The target was the tRNA threonylcarbamoyladenosine biosynthesis protein TsaE from Bacteroidales.

Target sequence: MSTIHIPSLAYLHDAAQEFFRAVGPAPRVVAFYGEMGAGKTTFIKALCEALGVRDAINSPTFAIVNEYVGRDADHLIYHFDFYRIRTLAEALDIGTEDYFERPSWSFIEWPERIESLLPPQAVRVYITEQADGARELTISD

Starting minibinder sequence: MSEERRRELRERKRELLREYREAAAAGSAEGVAEVLRRIEELYKEMMEEFRRHKRAVSKEVIEAYA

Modelled complex:
């Protein structure tokens, strides 16, 4: 278990480097837990940028999943947002679990909605806001 | 957890996902509900085995260095 302290937005890129040092360079399924406004999308953007993504990175609210290409064209990057999913069946209908078998990064917002589809070895990241507005990330790997 | 067991759990998950698609294509609400229940049960089993494996590996490493 690792912890990353993010005192301000200016630290985001450093925090992304700390994240990859903690989990390693090989693609993983990464589930992000935290309340709305905790900074999940903002941190995922920093992770994608650290992987070399140059495209605009936005939450895929309507599309459920967005695909990006970073520096390593052999390992695609997927950003999931399950906020709008009501049932597990909805996630199964779009083939969510097939993405997790790929040699690719999957950064997942609102994983609670699809918990039973996660691989057991998924990296679980908990983001909490501190009293002073800083963020603390706890990585369970 | 052995490589063989890990492969078995993955095969069981793939089979359930196939059954989900069949039940959904057949329009069987009862069939869909049953497969979803079994997916949830399998997930609990996979998580329990994953946790056991991590604890066993940690103990083995500690004992090798004692």
């Amino acid at each position: 278990m690792s912890t990353i302290h993010i005192p301000s937005l200016a630290y985001l890129h450093d925090a992304a480097q700390e994240f990859f040092r903690a989990v390693g360079p090989a693609p993983r399924v990464v589930a992000f837990y935290g309340e709305m406004g905790a900074g999940k999308t903002t941190f995922i953007k920093a992770l994608c940028e650290a992987l070399g993504v140059r495209d605009a990175i936005n939450s895929p609210t309507f599309a459920i999943v967005n695909e990006y290409v970073g520096r390593d064209a052999d390992h695609l990057i997927y950003h999931f947002d399950f906020y709008r999913i009501r049932t597990l069946a909805e996630a199964l209908d779009i083939g969510t679990e097939d993405y997790f078998e790929r040699p690719s990064w999957s950064f997942i917002e609102w994983p609670e909605r699809i918990e039973s589809l996660l691989p057991p070895q998924a990296v679980r990241v908990y983001i909490t806001e501190q009293a002073d507005g800083a963020r603390e990330l706890t990585i369970s790997d | 957890m052995s490589e063989e067991r890990r492969r078995e759990l993955r095969e069981r998950k793939r089979e359930l996902l196939r059954e989900y698609r069949e039940a959904a294509a057949a329009g069987s609400a009862e069939g869909v509900a049953e497969v979803l229940r079994r997916i949830e049960e399998l997930y609990k089993e996979m998580m329990e085995e994953f946790r056991r494996h991590k604890r066993a590996v940690s103990k083995e490493v500690i004992e090798a260095y004692a």

Every structure and every effect on binding described here was predicted by computer, not measured.

## Mutant 1: Met46Ser and Lys54Ala

Swapping the binder's Met46 for serine and Lys54 for alanine ranked far worse than the starting design, which remained the baseline. Both sat on the binder's second helix, where Met46 had rested against target Pro120 and Lys54 had hydrogen-bonded to the backbone of target Asp141. No reliable pose emerged. The short replacements probably could not reach those partners, though neither swap could be blamed individually.

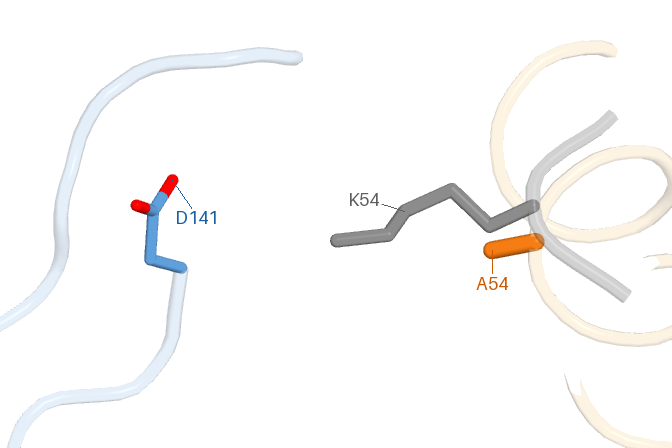
Lys54Ala near target Asp141, overlaid on the earlier pose, with the old side chain gray, the new one orange and target residues blue. These views use one predicted model apiece and draw its polar contacts as dashes; some don't hold up in repeat predictions, and the text doesn't count them.

## Mutant 2: Leu17Val

Leu17Val, on the binder's first helix, ranked better and became the baseline. Valine touched target Glu97 just as leucine had, while binder Lys13 gained packing against target Leu117, and binder Tyr43 against Leu118. The smaller side chain may have let the surrounding interface settle closer.

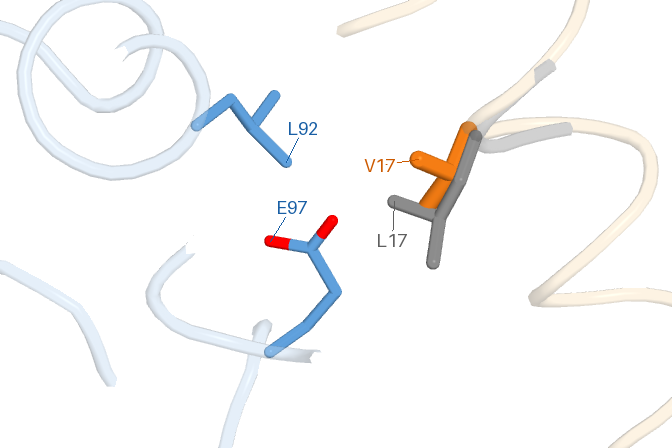
Leu17Val with target Leu92 and Glu97.

## Mutant 3: Met46Gln and Phe50Glu

Together, Met46Gln and Phe50Glu ranked worse. Glutamine still reached target Pro120, but glutamate gave up the phenylalanine's packing against Pro120 and Gln121. Binder Arg6 and Arg10 now touched Pro120, while binder Arg21 lost its salt bridge to target Glu97. A charged group was plausibly a poor cover for a proline ring, but the pair did not isolate that effect.

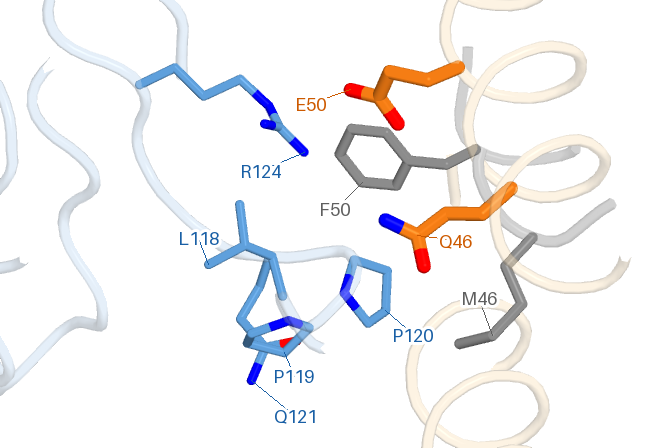
Met46Gln and Phe50Glu among target Leu118, Pro119, Pro120, Gln121 and Arg124.

## Mutant 4: Met46Gln

On its own, Met46Gln also ranked worse, so the previous decline could not be assigned to Phe50Glu alone. Position 46 stayed against target Pro120. Binder Lys13, however, left target Leu117 and hydrogen-bonded to the backbone of Ser116 instead. Whether that rearrangement caused the decline was unclear.

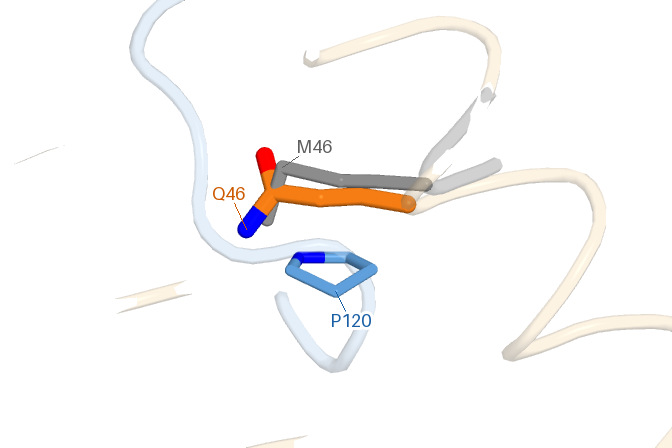
Met46Gln beside target Pro120.

## Mutant 5: Leu36Ile

A better ranking came with Leu36Ile, on the binder's second helix, and the swap was carried forward. Leucine had touched only target Leu88, whereas isoleucine also reached Ala89 and Leu92, and binder Ile39 joined it against Leu92. The two side chains have the same size but branch differently, so shape probably improved the fit to this hydrophobic patch.

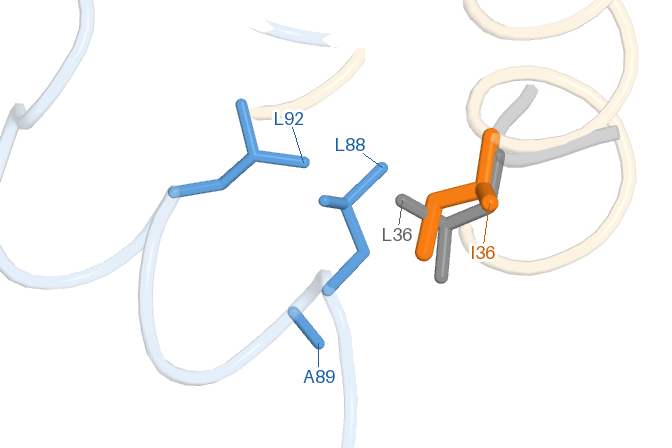
Leu36Ile with target Leu88, Ala89 and Leu92.

## Mutant 6: Met46Gln

With Ile36 in place, Met46Gln ranked about level with the baseline and was not kept. Glutamine again lay against target Pro120, and binder Lys13 again moved from target Leu117 to the Ser116 backbone. Similar contact changes had accompanied a decline earlier, so the swap's effect seemed to depend on the rest of the binder.

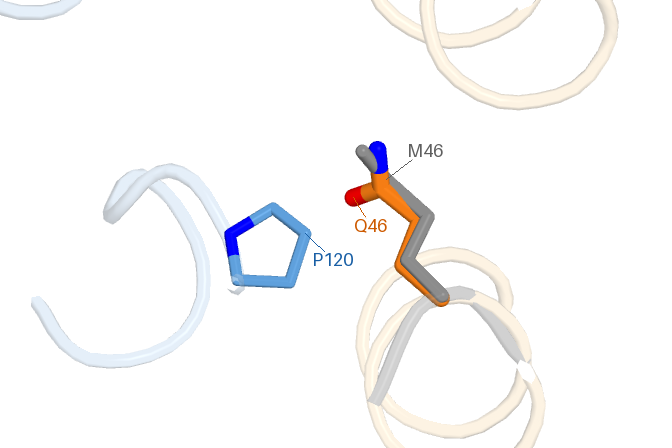
Met46Gln next to target Pro120.

## Mutant 7: Tyr43His

Tyr43His left the ranking essentially unchanged, and tyrosine stayed. On the binder's second helix, it had hydrogen-bonded to target Glu115 and Arg124 and packed against Glu115, Ser116 and Leu118. The shorter histidine lost Arg124 and Leu118, but still lay against Glu115 and Ser116 and hydrogen-bonded to their backbones. One polar ring apparently stood in for another by using nearer partners.

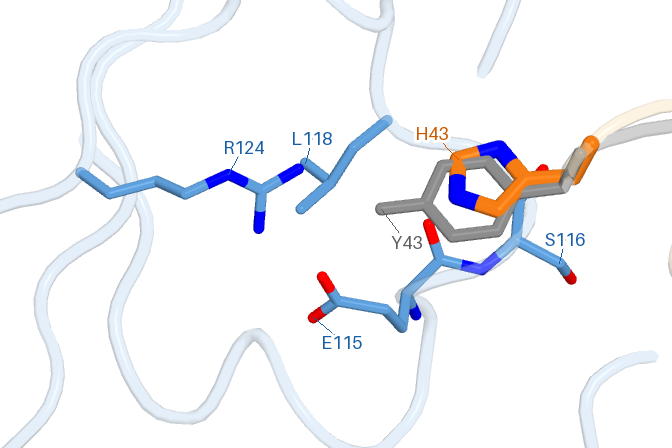
Tyr43His with target Glu115, Ser116, Leu118 and Arg124.

## Mutant 8: Met1Gly and Met46Gln

Combining Met1Gly with Met46Gln ranked better, and both entered the baseline. Gln46 kept methionine's contact with target Pro120. Binder Lys13 traded target Leu117 for hydrogen bonds to the Ser116 and Leu118 backbones, binder Met47 reached target Arg124, and binder Arg21 lost its salt bridge to Glu97.

Met46Gln alone had been neutral on the same baseline, which pointed to Met1Gly or the combination. Yet neither residue at the binder's N-terminus made lasting contact with the target, so the contacts did not explain glycine's role.

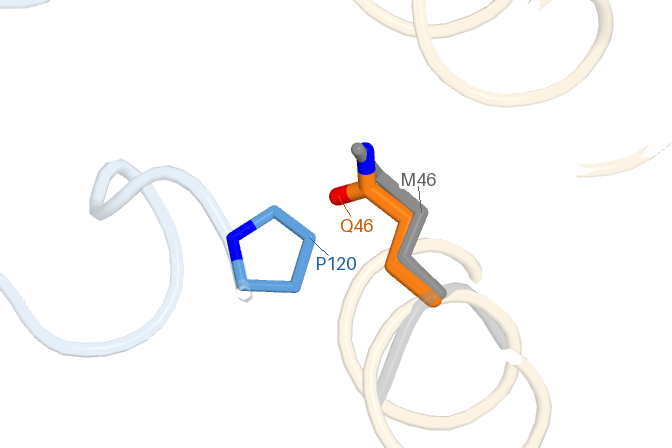
Met46Gln with target Pro120.

## Mutant 9: Tyr43His

Repeated on the new baseline, Tyr43His again ranked about the same and was set aside. Histidine exchanged tyrosine's hydrogen bonds to target Glu115 and Arg124 for bonds to the Glu115 and Ser116 backbones. Binder Lys13 lost its bond to target Leu118, and binder Met47 left Arg124, suggesting that neither contact was essential.

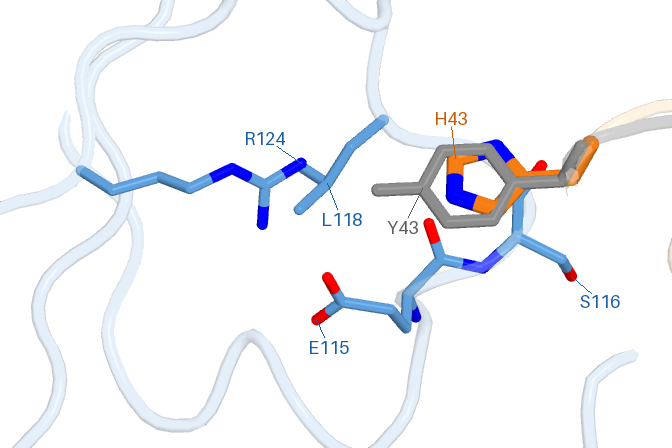
Tyr43His among target Glu115, Ser116, Leu118 and Arg124.

## Mutant 10: Glu15Ala

The ranking held steady with Glu15Ala, which was not adopted. Neither side chain at this first-helix position engaged the target, the likely reason that removing a charge mattered little. Elsewhere, binder Arg14 gained packing against target Glu101, and binder Met47 left Arg124.

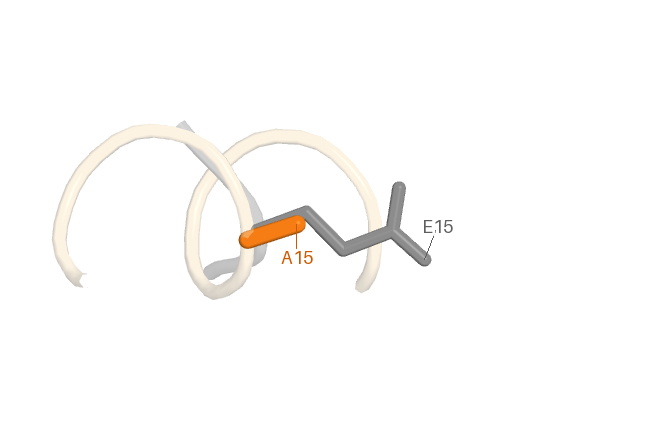
Glu15Ala, with no target residue close enough to draw.

## Mutant 11: Ile36Glu and Tyr43Leu

The pair Ile36Glu and Tyr43Leu ranked far worse, and the binder shifted on the target. Glu36 gave up isoleucine's packing against target Ala89 and Leu92, lying instead against Thr87 and Leu88 and hydrogen-bonding to the Leu88 and Ala89 backbones. Leu43 touched target Ser116 and Leu117 but could not supply tyrosine's hydrogen bonds. Binder Lys13 also lost its backbone bonds.

A charge had entered a hydrophobic patch while a polar site lost its polar ring. Either mismatch could have driven the decline.

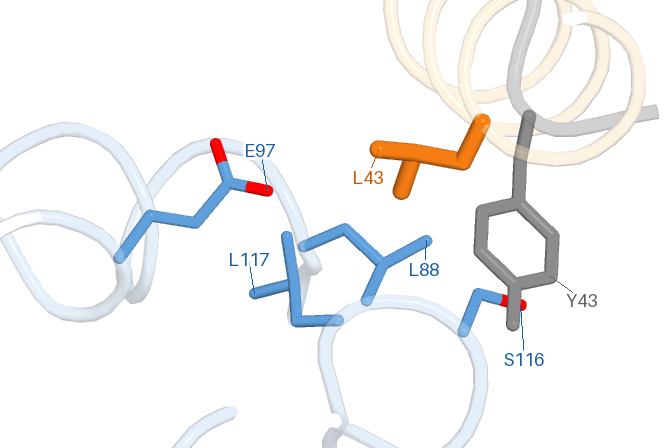
Tyr43Leu with target Leu88, Glu97, Ser116 and Leu117, the old binder overlaid on the new pose.

## Mutant 12: Ile39Pro

Ile39Pro ranked far below the baseline. Binder Ile39 had packed against target Leu92, and with proline there no dependable pose was found. Proline lacks the backbone NH needed for helical hydrogen bonding, so it probably distorted the second helix between Ile36 and Tyr43.

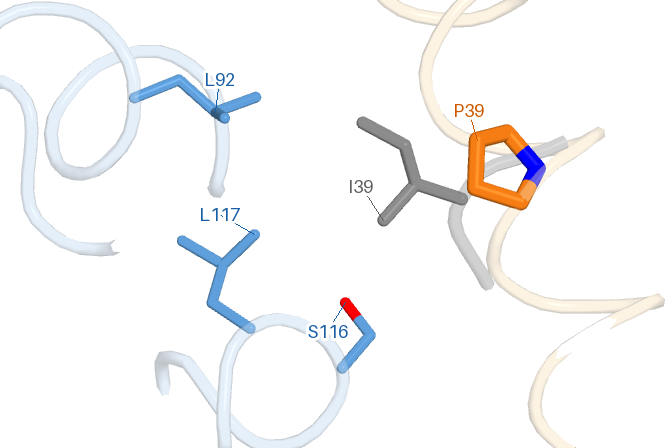
Ile39Pro near target Leu92, Ser116 and Leu117, overlaid on the earlier pose.

## Mutant 13: Glu15Ala and Tyr43His

Joining Glu15Ala to Tyr43His made no clear difference to the ranking, and the baseline stood. Ala15 remained out of contact, and His43 again bonded to the backbones of target Glu115 and Ser116 while losing tyrosine's reach to Arg124 and Leu118. These individually neutral swaps stayed neutral together.

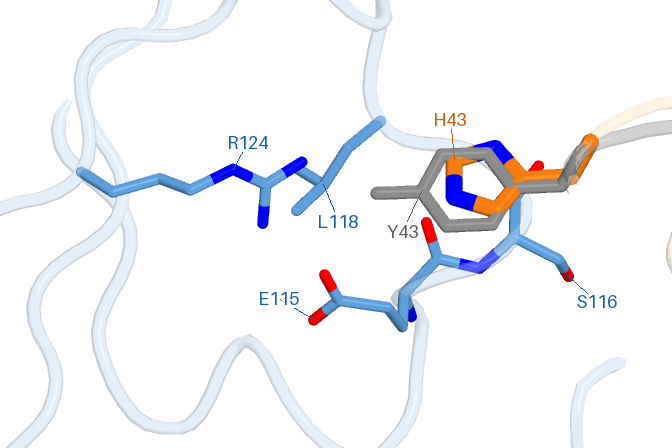
Tyr43His beside target Glu115, Ser116, Leu118 and Arg124.

## Mutant 14: Ile36Phe and Lys54His

With Ile36Phe and Lys54His, the design ranked far worse. Phenylalanine covered target Leu88, Ala89 and Leu92, as isoleucine had, but binder Ile39 left Leu92 for Ser116, and binder Tyr20 lost its hydrogen bond to the Ala89 backbone. His54 did not keep lysine's bond to target Asp141. Crowding by the larger ring, the shorter reach of histidine, or both may have been responsible.

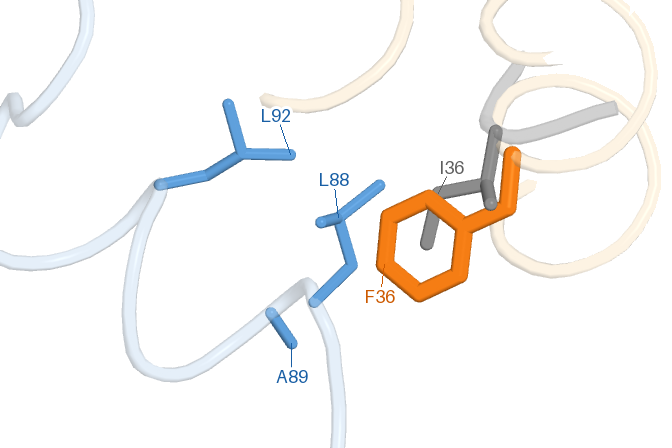
Ile36Phe with target Leu88, Ala89 and Leu92.

## Mutant 15: Ile39Met

Ile39Met ranked worse and was dropped. Methionine preserved the contact with target Leu92, but binder Ile36 no longer reached that residue. Hydrophobicity alone seemed insufficient, perhaps because the longer, more flexible chain disturbed the way both isoleucines had shared Leu92.

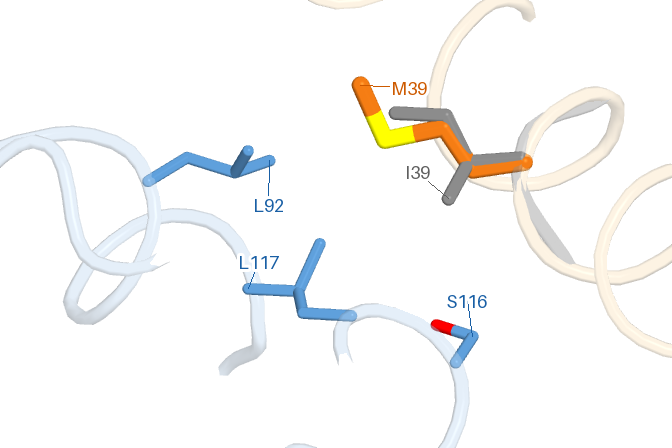
Ile39Met near target Leu92, Ser116 and Leu117.

## Mutant 16: Ser58Ala

Ser58Ala ranked on a par with the baseline and was not retained. The position lay late in the binder's second helix, and neither side chain held a target contact. Alanine generally favors helices, but that brought no evident benefit here.

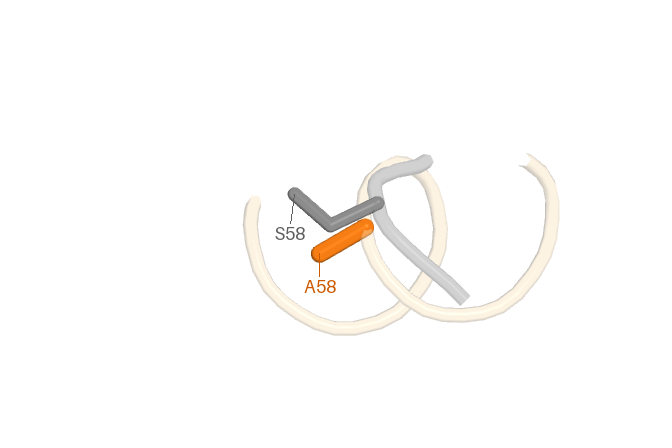
Ser58Ala, with no target residue within drawing range.

## Mutant 17: Glu22Arg

Reversing a charge with Glu22Arg barely moved the ranking, so glutamate stayed. Neither residue at this first-helix position engaged the target. Although the binder's neighboring Tyr20 and Arg21 met acidic target residues, a positive charge outside the interface apparently added nothing.

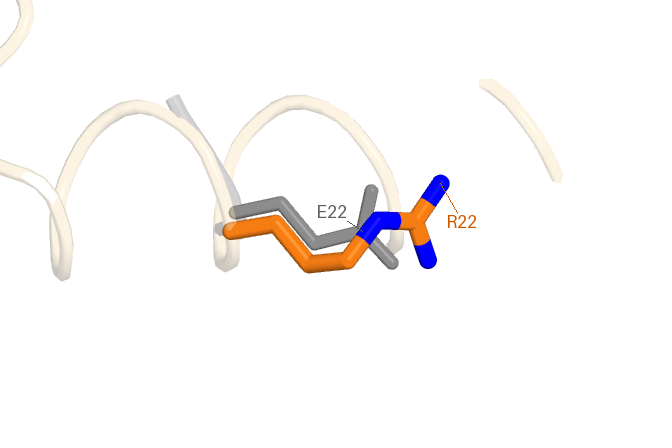
Glu22Arg, with no target residue near enough to show.

## Mutant 18: Lys13Glu and Tyr43Phe

A far worse ranking followed Lys13Glu with Tyr43Phe, and no trustworthy pose was obtained. Binder Lys13 had lain against target Glu97 and hydrogen-bonded to the Ser116 and Leu118 backbones. Glutamate could not donate those bonds and might have been repelled by Glu97. Phenylalanine lacked the hydroxyl suited to bonding with target Glu115 and Arg124. Neither swap was tested alone, so their shares remained unknown.

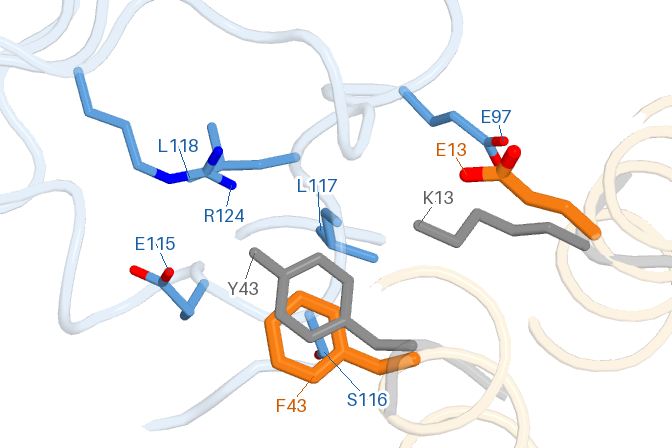
Tyr43Phe and Lys13Glu with target Glu97, Glu115, Ser116, Leu117, Leu118 and Arg124, overlaid on the earlier pose.

## Mutant 19: Phe50Tyr

Phe50Tyr ranked much the same, leaving the baseline in place. Tyrosine packed against target Pro120 and Gln121 as phenylalanine had, and binder Arg21 regained its salt bridge to target Glu97. The ring seemed to provide the contact, with the added hydroxyl merely tolerated.

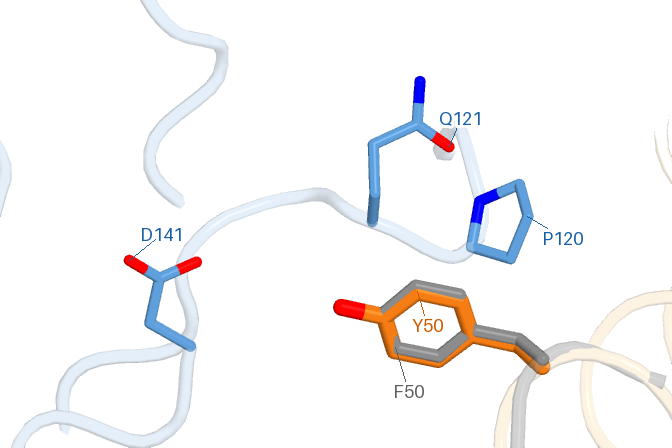
Phe50Tyr with target Pro120, Gln121 and Asp141.

## What the predictions favored

The best design was mutant 8, which carried Met1Gly, Leu17Val, Leu36Ile and Met46Gln. It ranked far better than the start and had a confidently predicted interface.

Final sequence: GSEERRRELRERKRELVREYREAAAAGSAEGVAEVIRRIEELYKEQMEEFRRHKRAVSKEVIEAYA

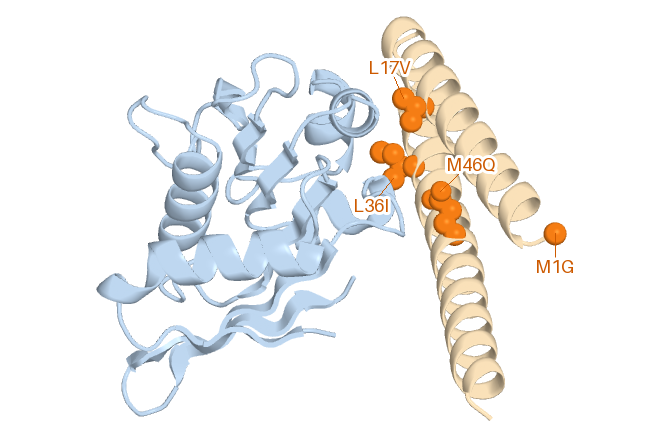
The final complex, with the target pale blue, the binder pale orange and side chains that differ from the start as orange spheres.

Against the target's hydrophobic Leu88, Ala89 and Leu92, the predictions favored isoleucine at binder positions 36 and 39. Binder Tyr20 added packing there and hydrogen-bonded to Ala89 and Asp93, and valine was preferred to leucine at binder position 17.

Around target Glu115 to Leu118, the favored designs offered hydrogen-bond donors: lysine at binder position 13 and a polar ring, tyrosine or histidine, at 43. Binder Arg14 and Arg21, never swapped, formed salt bridges with target Glu101 and Asp98.

Target Pro120 was covered by binder Met47, a long side chain at 46 (methionine or glutamine, depending on the background) and an aromatic ring at 50. Binder Lys54 reached the backbone of target Asp141.

The predictions argued most directly against proline or methionine at binder position 39. Glutamate at 13, 36 or 50, phenylalanine at 36, a nonpolar residue at 43, serine at 46 and shorter residues at 54 also called for caution, though each was seen only in a pair that ranked lower. Swaps at the noncontacting positions 15, 22 and 58 offered no predicted gain.